# Mutations in a nanobody designed against a molybdopterin dinucleotide-binding protein

The target was a bacterial molybdopterin dinucleotide-binding domain-containing protein, possibly represented here by a single domain.

Target sequence: MRAFQPLQVVGYVASRRGDAERGPLVRIRPEDARMRLIDDGELVWVYGPRRHELAPVAYDDSLPKGGIVVRDLAGVAITEIVKLVKMDVDHRPVLTKNLA

Starting nanobody (VHH) sequence: QVKLQESGGGLVQPGGSLRLSCASSVPTSDIFFHGWYRQAPGKQRELVAGIDRDGNTNYADSVKGRFTISRDDAKNTVFLQMNSLTTEDTAVYYCNALLRIGGKFQAYWGQGTQVTVSS

The predicted pose of the binder on its target:
Amino acid sequence: MRAFQPLQVVGYVASRRGDAERGPLVRIRPEDARMRLIDDGELVWVYGPRRHELAPVAYDDSLPKGGIVVRDLAGVAITEIVKLVKMDVDHRPVLTKNLA
Amino acid sequence: QVKLQESGGGLVQPGGSLRLSCASSVPTSDIFFHGWYRQAPGKQRELVAGIDRDGNTNYADSVKGRFTISRDDAKNTVFLQMNSLTTEDTAVYYCNALLRIGGKFQAYWGQGTQVTVSS
Repeated sequence: MRAFQPLQVVGYVASRRGDAERGPLVRIRPEDARMRLIDDGELVWVYGPRRHELAPVAYDDSLPKGGIVVRDLAGVAITEIVKLVKMDVDHRPVLTKNLA
Repeated sequence: QVKLQESGGGLVQPGGSLRLSCASSVPTSDIFFHGWYRQAPGKQRELVAGIDRDGNTNYADSVKGRFTISRDDAKNTVFLQMNSLTTEDTAVYYCNALLRIGGKFQAYWGQGTQVTVSS
């Protein structure tokens, strides 16, 4: 069993019609993600106080230690503590460049 | 191309020590995060120790006080000193490095080194 410091929501983005990027996202400090074995761009479950929601992760090295910025996640709010739980990514297809 | 080469694994008795090394083909000063991870048969891969660019370290609770991660930028190498080993430490140990290349973060893994703690 591994114990990590909890992640705290320090910013929330509610996207607007016309934004270039919309939908669920978690921005996280790269070091915090690596400690959890979470890759840049990986889909994770975001466990908040009320529900869990699926969101991709984006590394952001401007964030404070233990802080995350979430976009379009109705189940969480600023100041709340979340846990990120990896999806079972071993089910994704493996692409090989050497089939020829 | 970025390559990580692990060394220092082997067989050791309980209570013994080992020092793992992870040599990088790129300067360790360019690496955002180095991590040592381990995986025992039938178990999930887990973080053992990590060190960031600023020298801040983090350890799994199970190894705190026994293991030490360190970085030698002159040798482009990250070390894991493992003391007071127990059979619970038996696993394949993997080195990982996170770089930022062209504005994107990329993670690289070594092939792993076996550590076996057995009488």

The target site centred on helical residues P30, E31, R34 and M35, together with strand residue Y59 and loop residues including R29, L37, D61 and K65. It thus mixed nonpolar surface with charges of both signs. Numbering runs sequentially along each chain and follows no antibody scheme. All structures and binding effects described here were computed, and none was measured.

In the starting model, the nanobody's CDR1 and CDR2 loops covered target E31 and M35, while CDR3 reached target R34, Y59 and D61. Its framework also took part: Y37, R45 and W109 gathered around target L37, and Y37 hydrogen-bonded to the backbone of target R34. Every mutation below was in the binder, and each variant was compared with its parent sequence, the best design up to that point.

1. F33Y was predicted to impair binding severely. In the parent sequence, F33 of CDR1 lay against target E31, R34 and M35, whereas the variant could not be placed reliably on the target. Tyrosine adds only a hydroxyl, so this spot on the helix may have lacked the room or the hydrogen-bond partner to accept one.

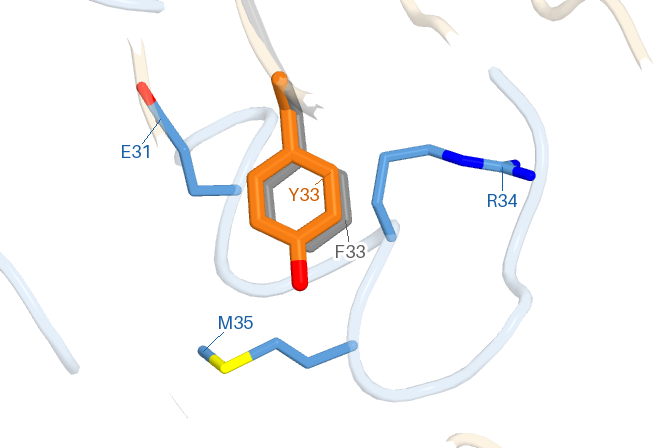
F33Y is overlaid on the parent pose near target E31, R34 and M35, with the old side chain gray, the new one orange and target residues blue. Each close-up shows one of several predicted models, with close polar atoms joined by dashes; some don't hold up in repeat predictions, and the text doesn't count them.

2. F105S was also predicted to impair binding greatly. The CDR3 ring had rested on target P30, Y59 and D61, and with serine no dependable binding mode emerged. A small polar side chain probably could not replace the broad surface that a ring offers to proline and tyrosine.

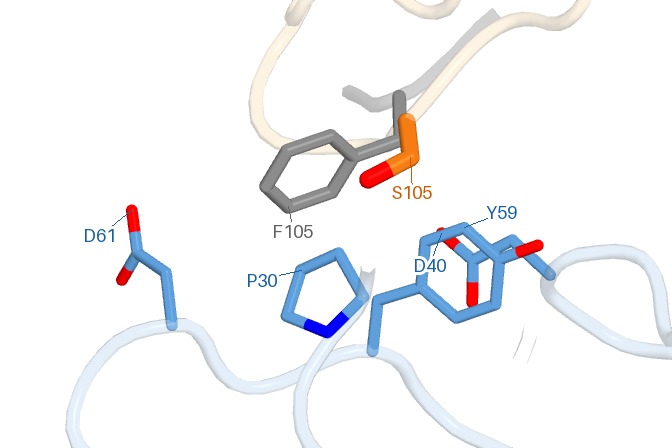
F105S is shown on the parent pose with target P30, D40, Y59 and D61.

3. For R100A+F105L, the prediction was strongly impaired binding. Binder R100 had formed a salt bridge with target D61, which binder F105 also touched. The mutations removed both the charge and the ring, and the variant's position was uncertain, so their separate costs remained unknown.

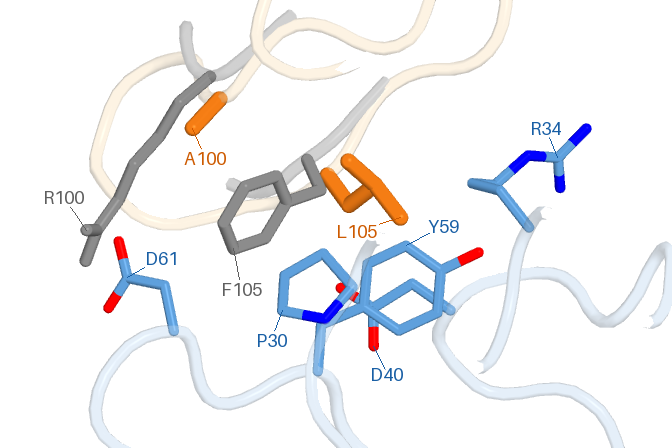
R100A+F105L is superimposed on the parent pose beside target P30, R34, Y59 and D61.

4. N58V was predicted to impair binding. N58 in CDR2 had leaned on target M35, and the variant gave no trustworthy pose. Valine might seem a natural partner for methionine, but its branched shape or its lack of a polar amide may have suited this position poorly.

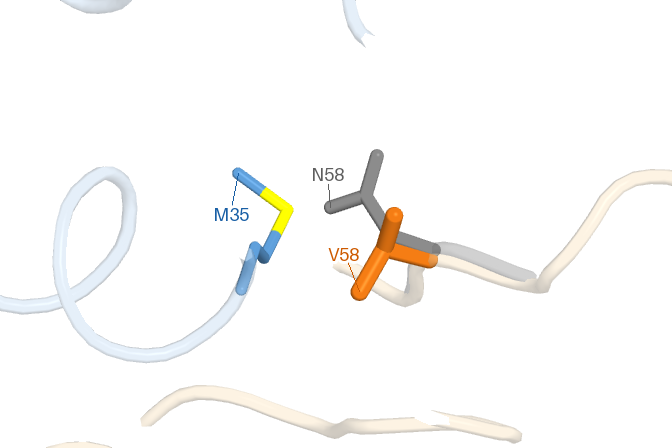
N58V is laid onto the parent pose next to target M35.

5. With F32R, binding was predicted to be heavily impaired. F32 in CDR1 had contacted target D61, and although arginine could in principle pair with that aspartate, no reliable complex supported the idea. The ring's packing was perhaps more useful there than an opposite charge.

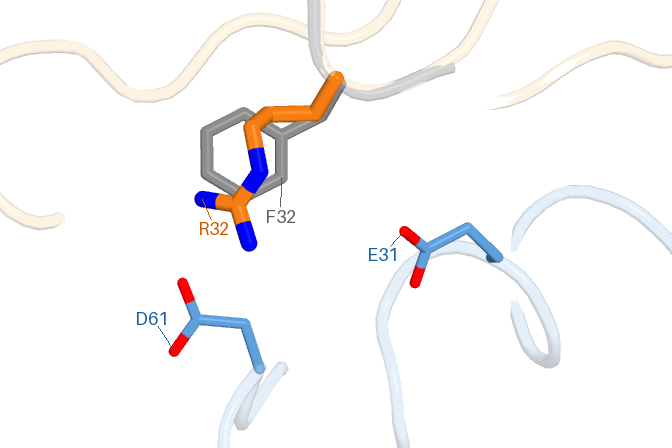
F32R appears on the parent pose with target E31 and D61.

6. F105Y was predicted to improve binding. Tyrosine kept the ring's contacts with target P30, Y59 and D61 and added a hydrogen bond to D61. The gain plausibly came from giving that aspartate a polar partner without sacrificing any packing. This variant replaced the starting design as the parent sequence.

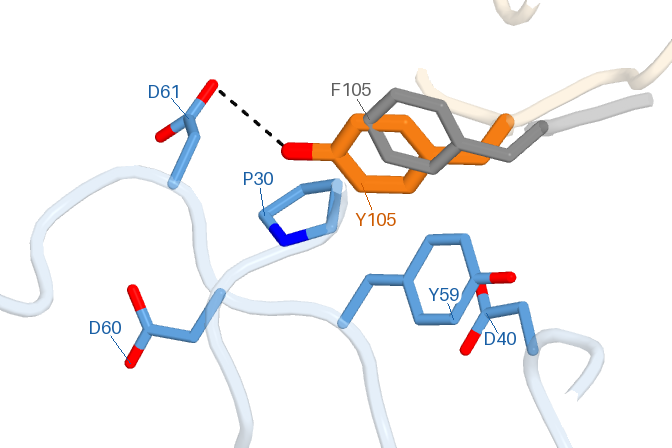
F105Y is shown among target P30, D40, Y59, D60 and D61.

7. Together, N56E+R100K were predicted to improve binding. In CDR2, N56 had only grazed target K65, whereas the longer, negatively charged E56 lay against it and formed a salt bridge. In CDR3, K100 preserved the salt bridge that arginine had made with target D61. The new charge pair was an attractive explanation, but neither mutation was tested alone. Both were carried forward alongside F105Y.

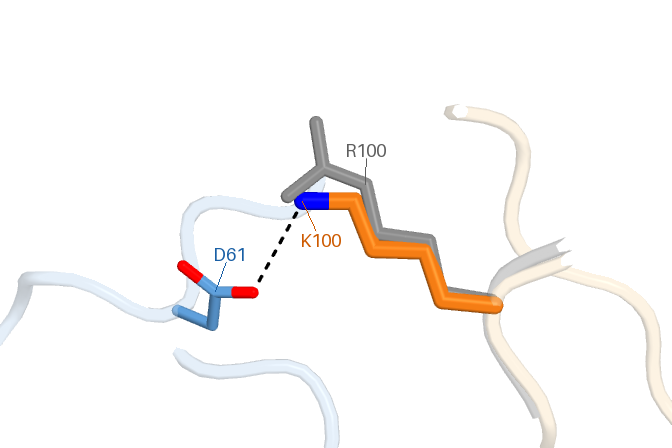
R100K is shown with target D61.

8. N58D was predicted to impair binding. Aspartate touched target M35 as asparagine had, and binder K64 picked up a contact with target M1, so the contacts did not explain the decline. One possibility was the cost of stripping water from a charged group beside a nonpolar methionine.

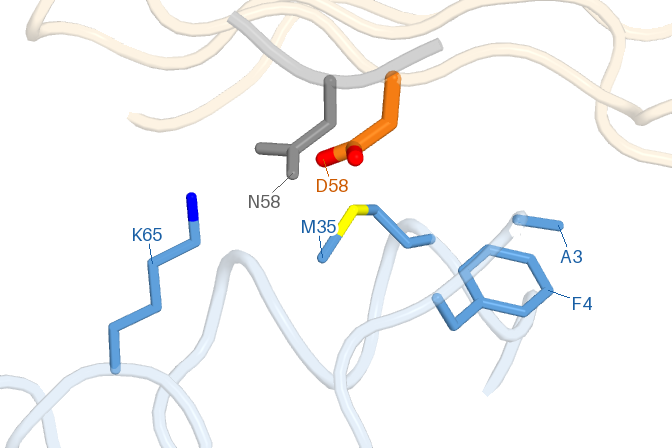
N58D is drawn with target A3, F4, M35 and K65.

9. F33S was predicted to impair binding sharply. Where phenylalanine had covered target E31, R34 and M35, serine scarcely reached E31 and R34, and the nanobody shifted. Binder F32 gained a contact with target P30, but binder Y37 lost its hydrogen bond to the target R34 backbone, and binder R45 and W109 came away from target L37. Taken with F33Y, this suggested that a plain phenyl ring fitted the helix closely and helped keep the framework in place.

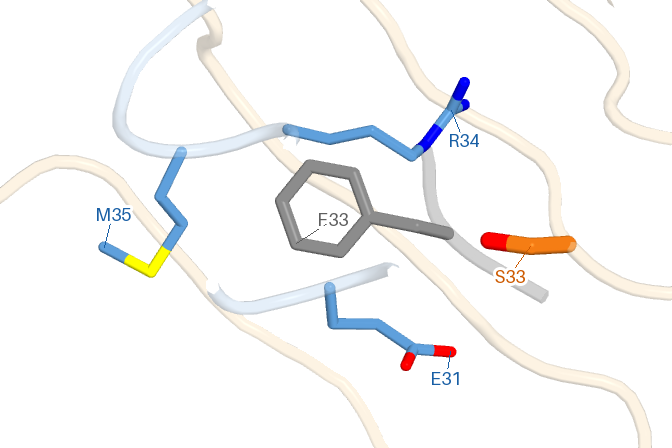
F33S is shown facing target E31, R34 and M35.

10. The pair D52Y+L98I was predicted to impair binding severely. D52 in CDR2 had made a salt bridge with target R29, though close to the like charge of target E31, and L98 in CDR3 had nestled against target P30, R34 and Y59. The variant had no well-defined pose. Tyrosine's bulk, the missing charge or isoleucine's branching near the backbone could each have contributed.

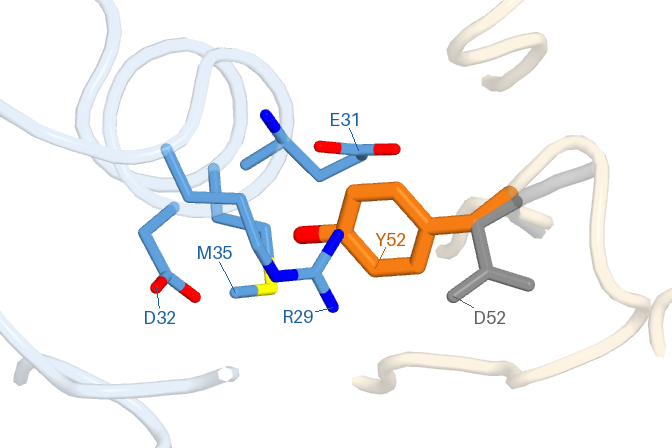
D52Y is overlaid on the parent pose near target R29, E31, D32 and M35.

11. N58D+L98I likewise gave a prediction of greatly impaired binding. The parent's N58 had met target M35 and its L98 had met target P30, R34 and Y59, but the new contacts could not be assigned with confidence. Because N58D alone had done less harm to the same parent sequence, L98I probably added to the damage, perhaps because leucine's shape mattered as well as its nonpolar character.

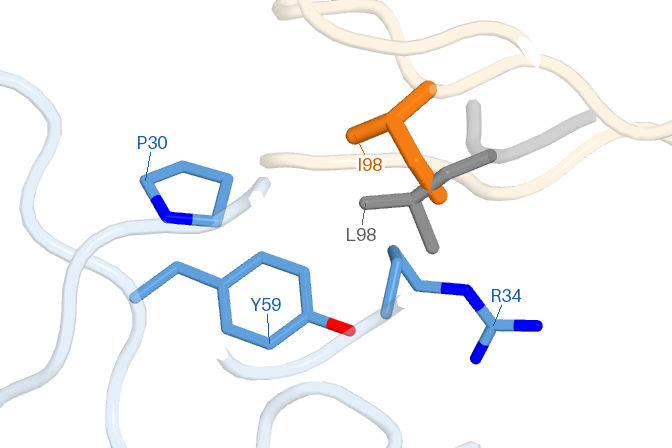
L98I is drawn beside target P30, R34 and Y59.

12. D52Y+A107E was predicted to impair binding by a wide margin. Binder A107 had been only marginally in touch with target R34, so a glutamate might have reached that arginine, but the model was too uncertain to show it. Tyrosine again removed the binder charge that had paired with target R29. D52Y was a reasonable suspect, although it was never isolated.

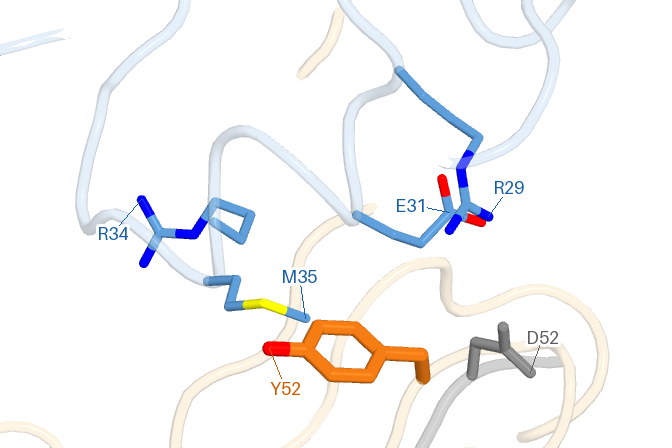
D52Y is shown with target R29, E31, R34 and M35.

13. For K100T+Y105W, binding was predicted to be badly impaired. Target D61 had received a salt bridge from binder K100 and a hydrogen bond from binder Y105, and the variant found no convincing placement. Threonine lacks lysine's charge and reach, while tryptophan is bulkier than tyrosine and has no hydroxyl, so either could have disturbed this patch.

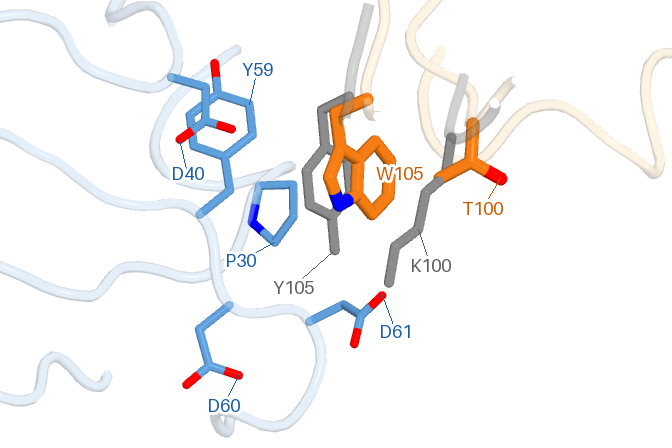
K100T+Y105W is set on the parent pose among target P30, Y59, D60 and D61.

14. F32K+L98I was predicted to impair binding strongly. Binder F32 had rested against target D61, and binder L98 against target P30, R34 and Y59, but the variant's arrangement was unresolved. The result echoed F32R and the earlier L98I pairs without showing which mutation mattered more.

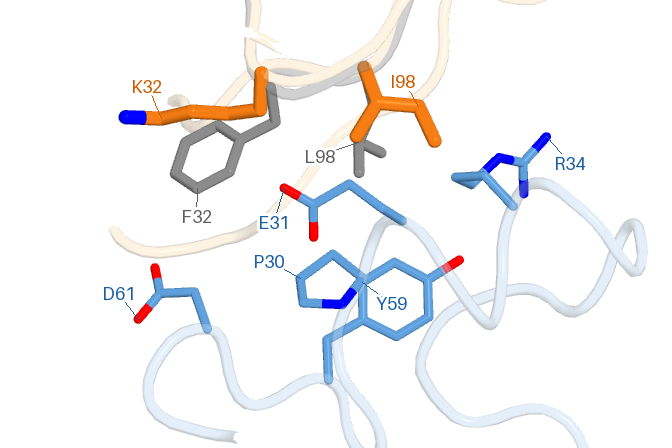
F32K+L98I is superimposed on the parent pose with target P30, E31, R34, Y59 and D61.

15. E56Y was predicted to impair binding. Tyrosine still lay against target K65 but could not form the salt bridge, and a new contact between binder D52 and target E31 evidently did not compensate. This suggested that negative charge at binder position 56 was worth more than contact alone.

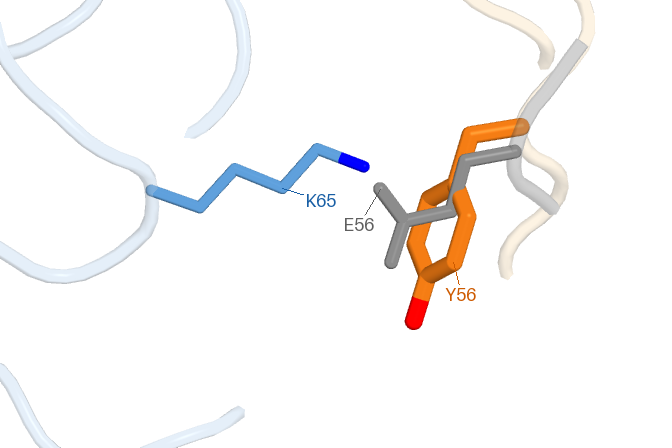
E56Y is shown next to target K65.

16. D52N+N96D was predicted to improve binding. Binder N52 gave up the salt bridge to target R29, but replaced the likely repulsion from target E31 with a hydrogen bond and close packing. In CDR3, N96 had hydrogen-bonded to target R34 in the starting design yet hardly touched it in the parent sequence, and D96 now formed a salt bridge with it. Elsewhere, binder E56 took up a salt bridge with target R29, and binder F32 gained contact with target P30. The charges appeared better matched overall, though neither mutation could be credited alone. Both were kept.

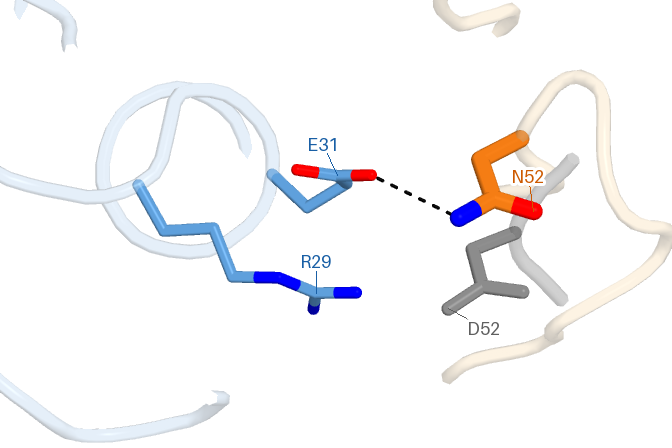
D52N is drawn with target R29 and E31.

The best design overall was D52N+N56E+N96D+R100K+F105Y. It was predicted to bind far better than the starting nanobody, and its interface was modelled with moderate confidence.

Final sequence: QVKLQESGGGLVQPGGSLRLSCASSVPTSDIFFHGWYRQAPGKQRELVAGINRDGETNYADSVKGRFTISRDDAKNTVFLQMNSLTTEDTAVYYCDALLKIGGKYQAYWGQGTQVTVSS

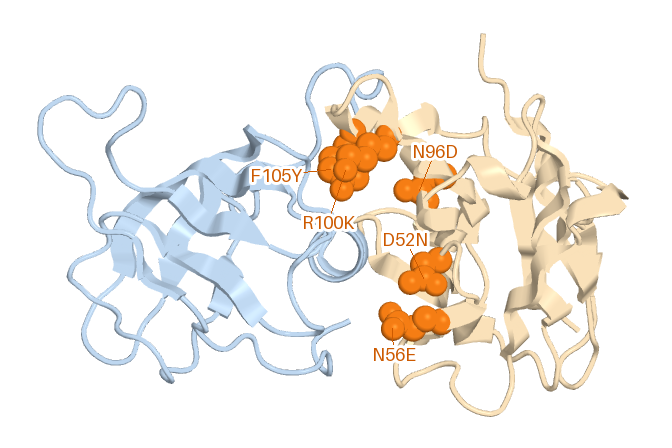
The whole final complex is shown with the target pale blue, the binder pale orange and the side chains that differ from the start as orange spheres.

Against this target, the predictions favored a closely fitted nonpolar core of binder F33 on target E31 and R34, binder F32 on target P30, E31 and D61, and binder L98 on target R34 and Y59. Binder position 105 did best as tyrosine, which covered target P30 and Y59 while hydrogen-bonding to target D61. The binder's framework residues Y37, R45 and W109 surrounded target L37, and its L47 met target F4 and M35, though none of these was tested by mutation.

Around that core, the predictions favored complementary polar groups on the binder: a positive residue at 100 for target D61, glutamate at 56 for target K65 or, in the final model, R29, and neutral N52 beside target E31 in combination with acidic D96 beside target R34. Asparagine was preferred to valine or aspartate at binder position 58, next to target M35.

The predictions disfavored tyrosine or serine at binder position 33, arginine at 32, serine at 105 and tyrosine at 56. Every variant containing L98I, D52Y or an uncharged residue at 100 also fared much worse, although those mutations were only seen in combinations.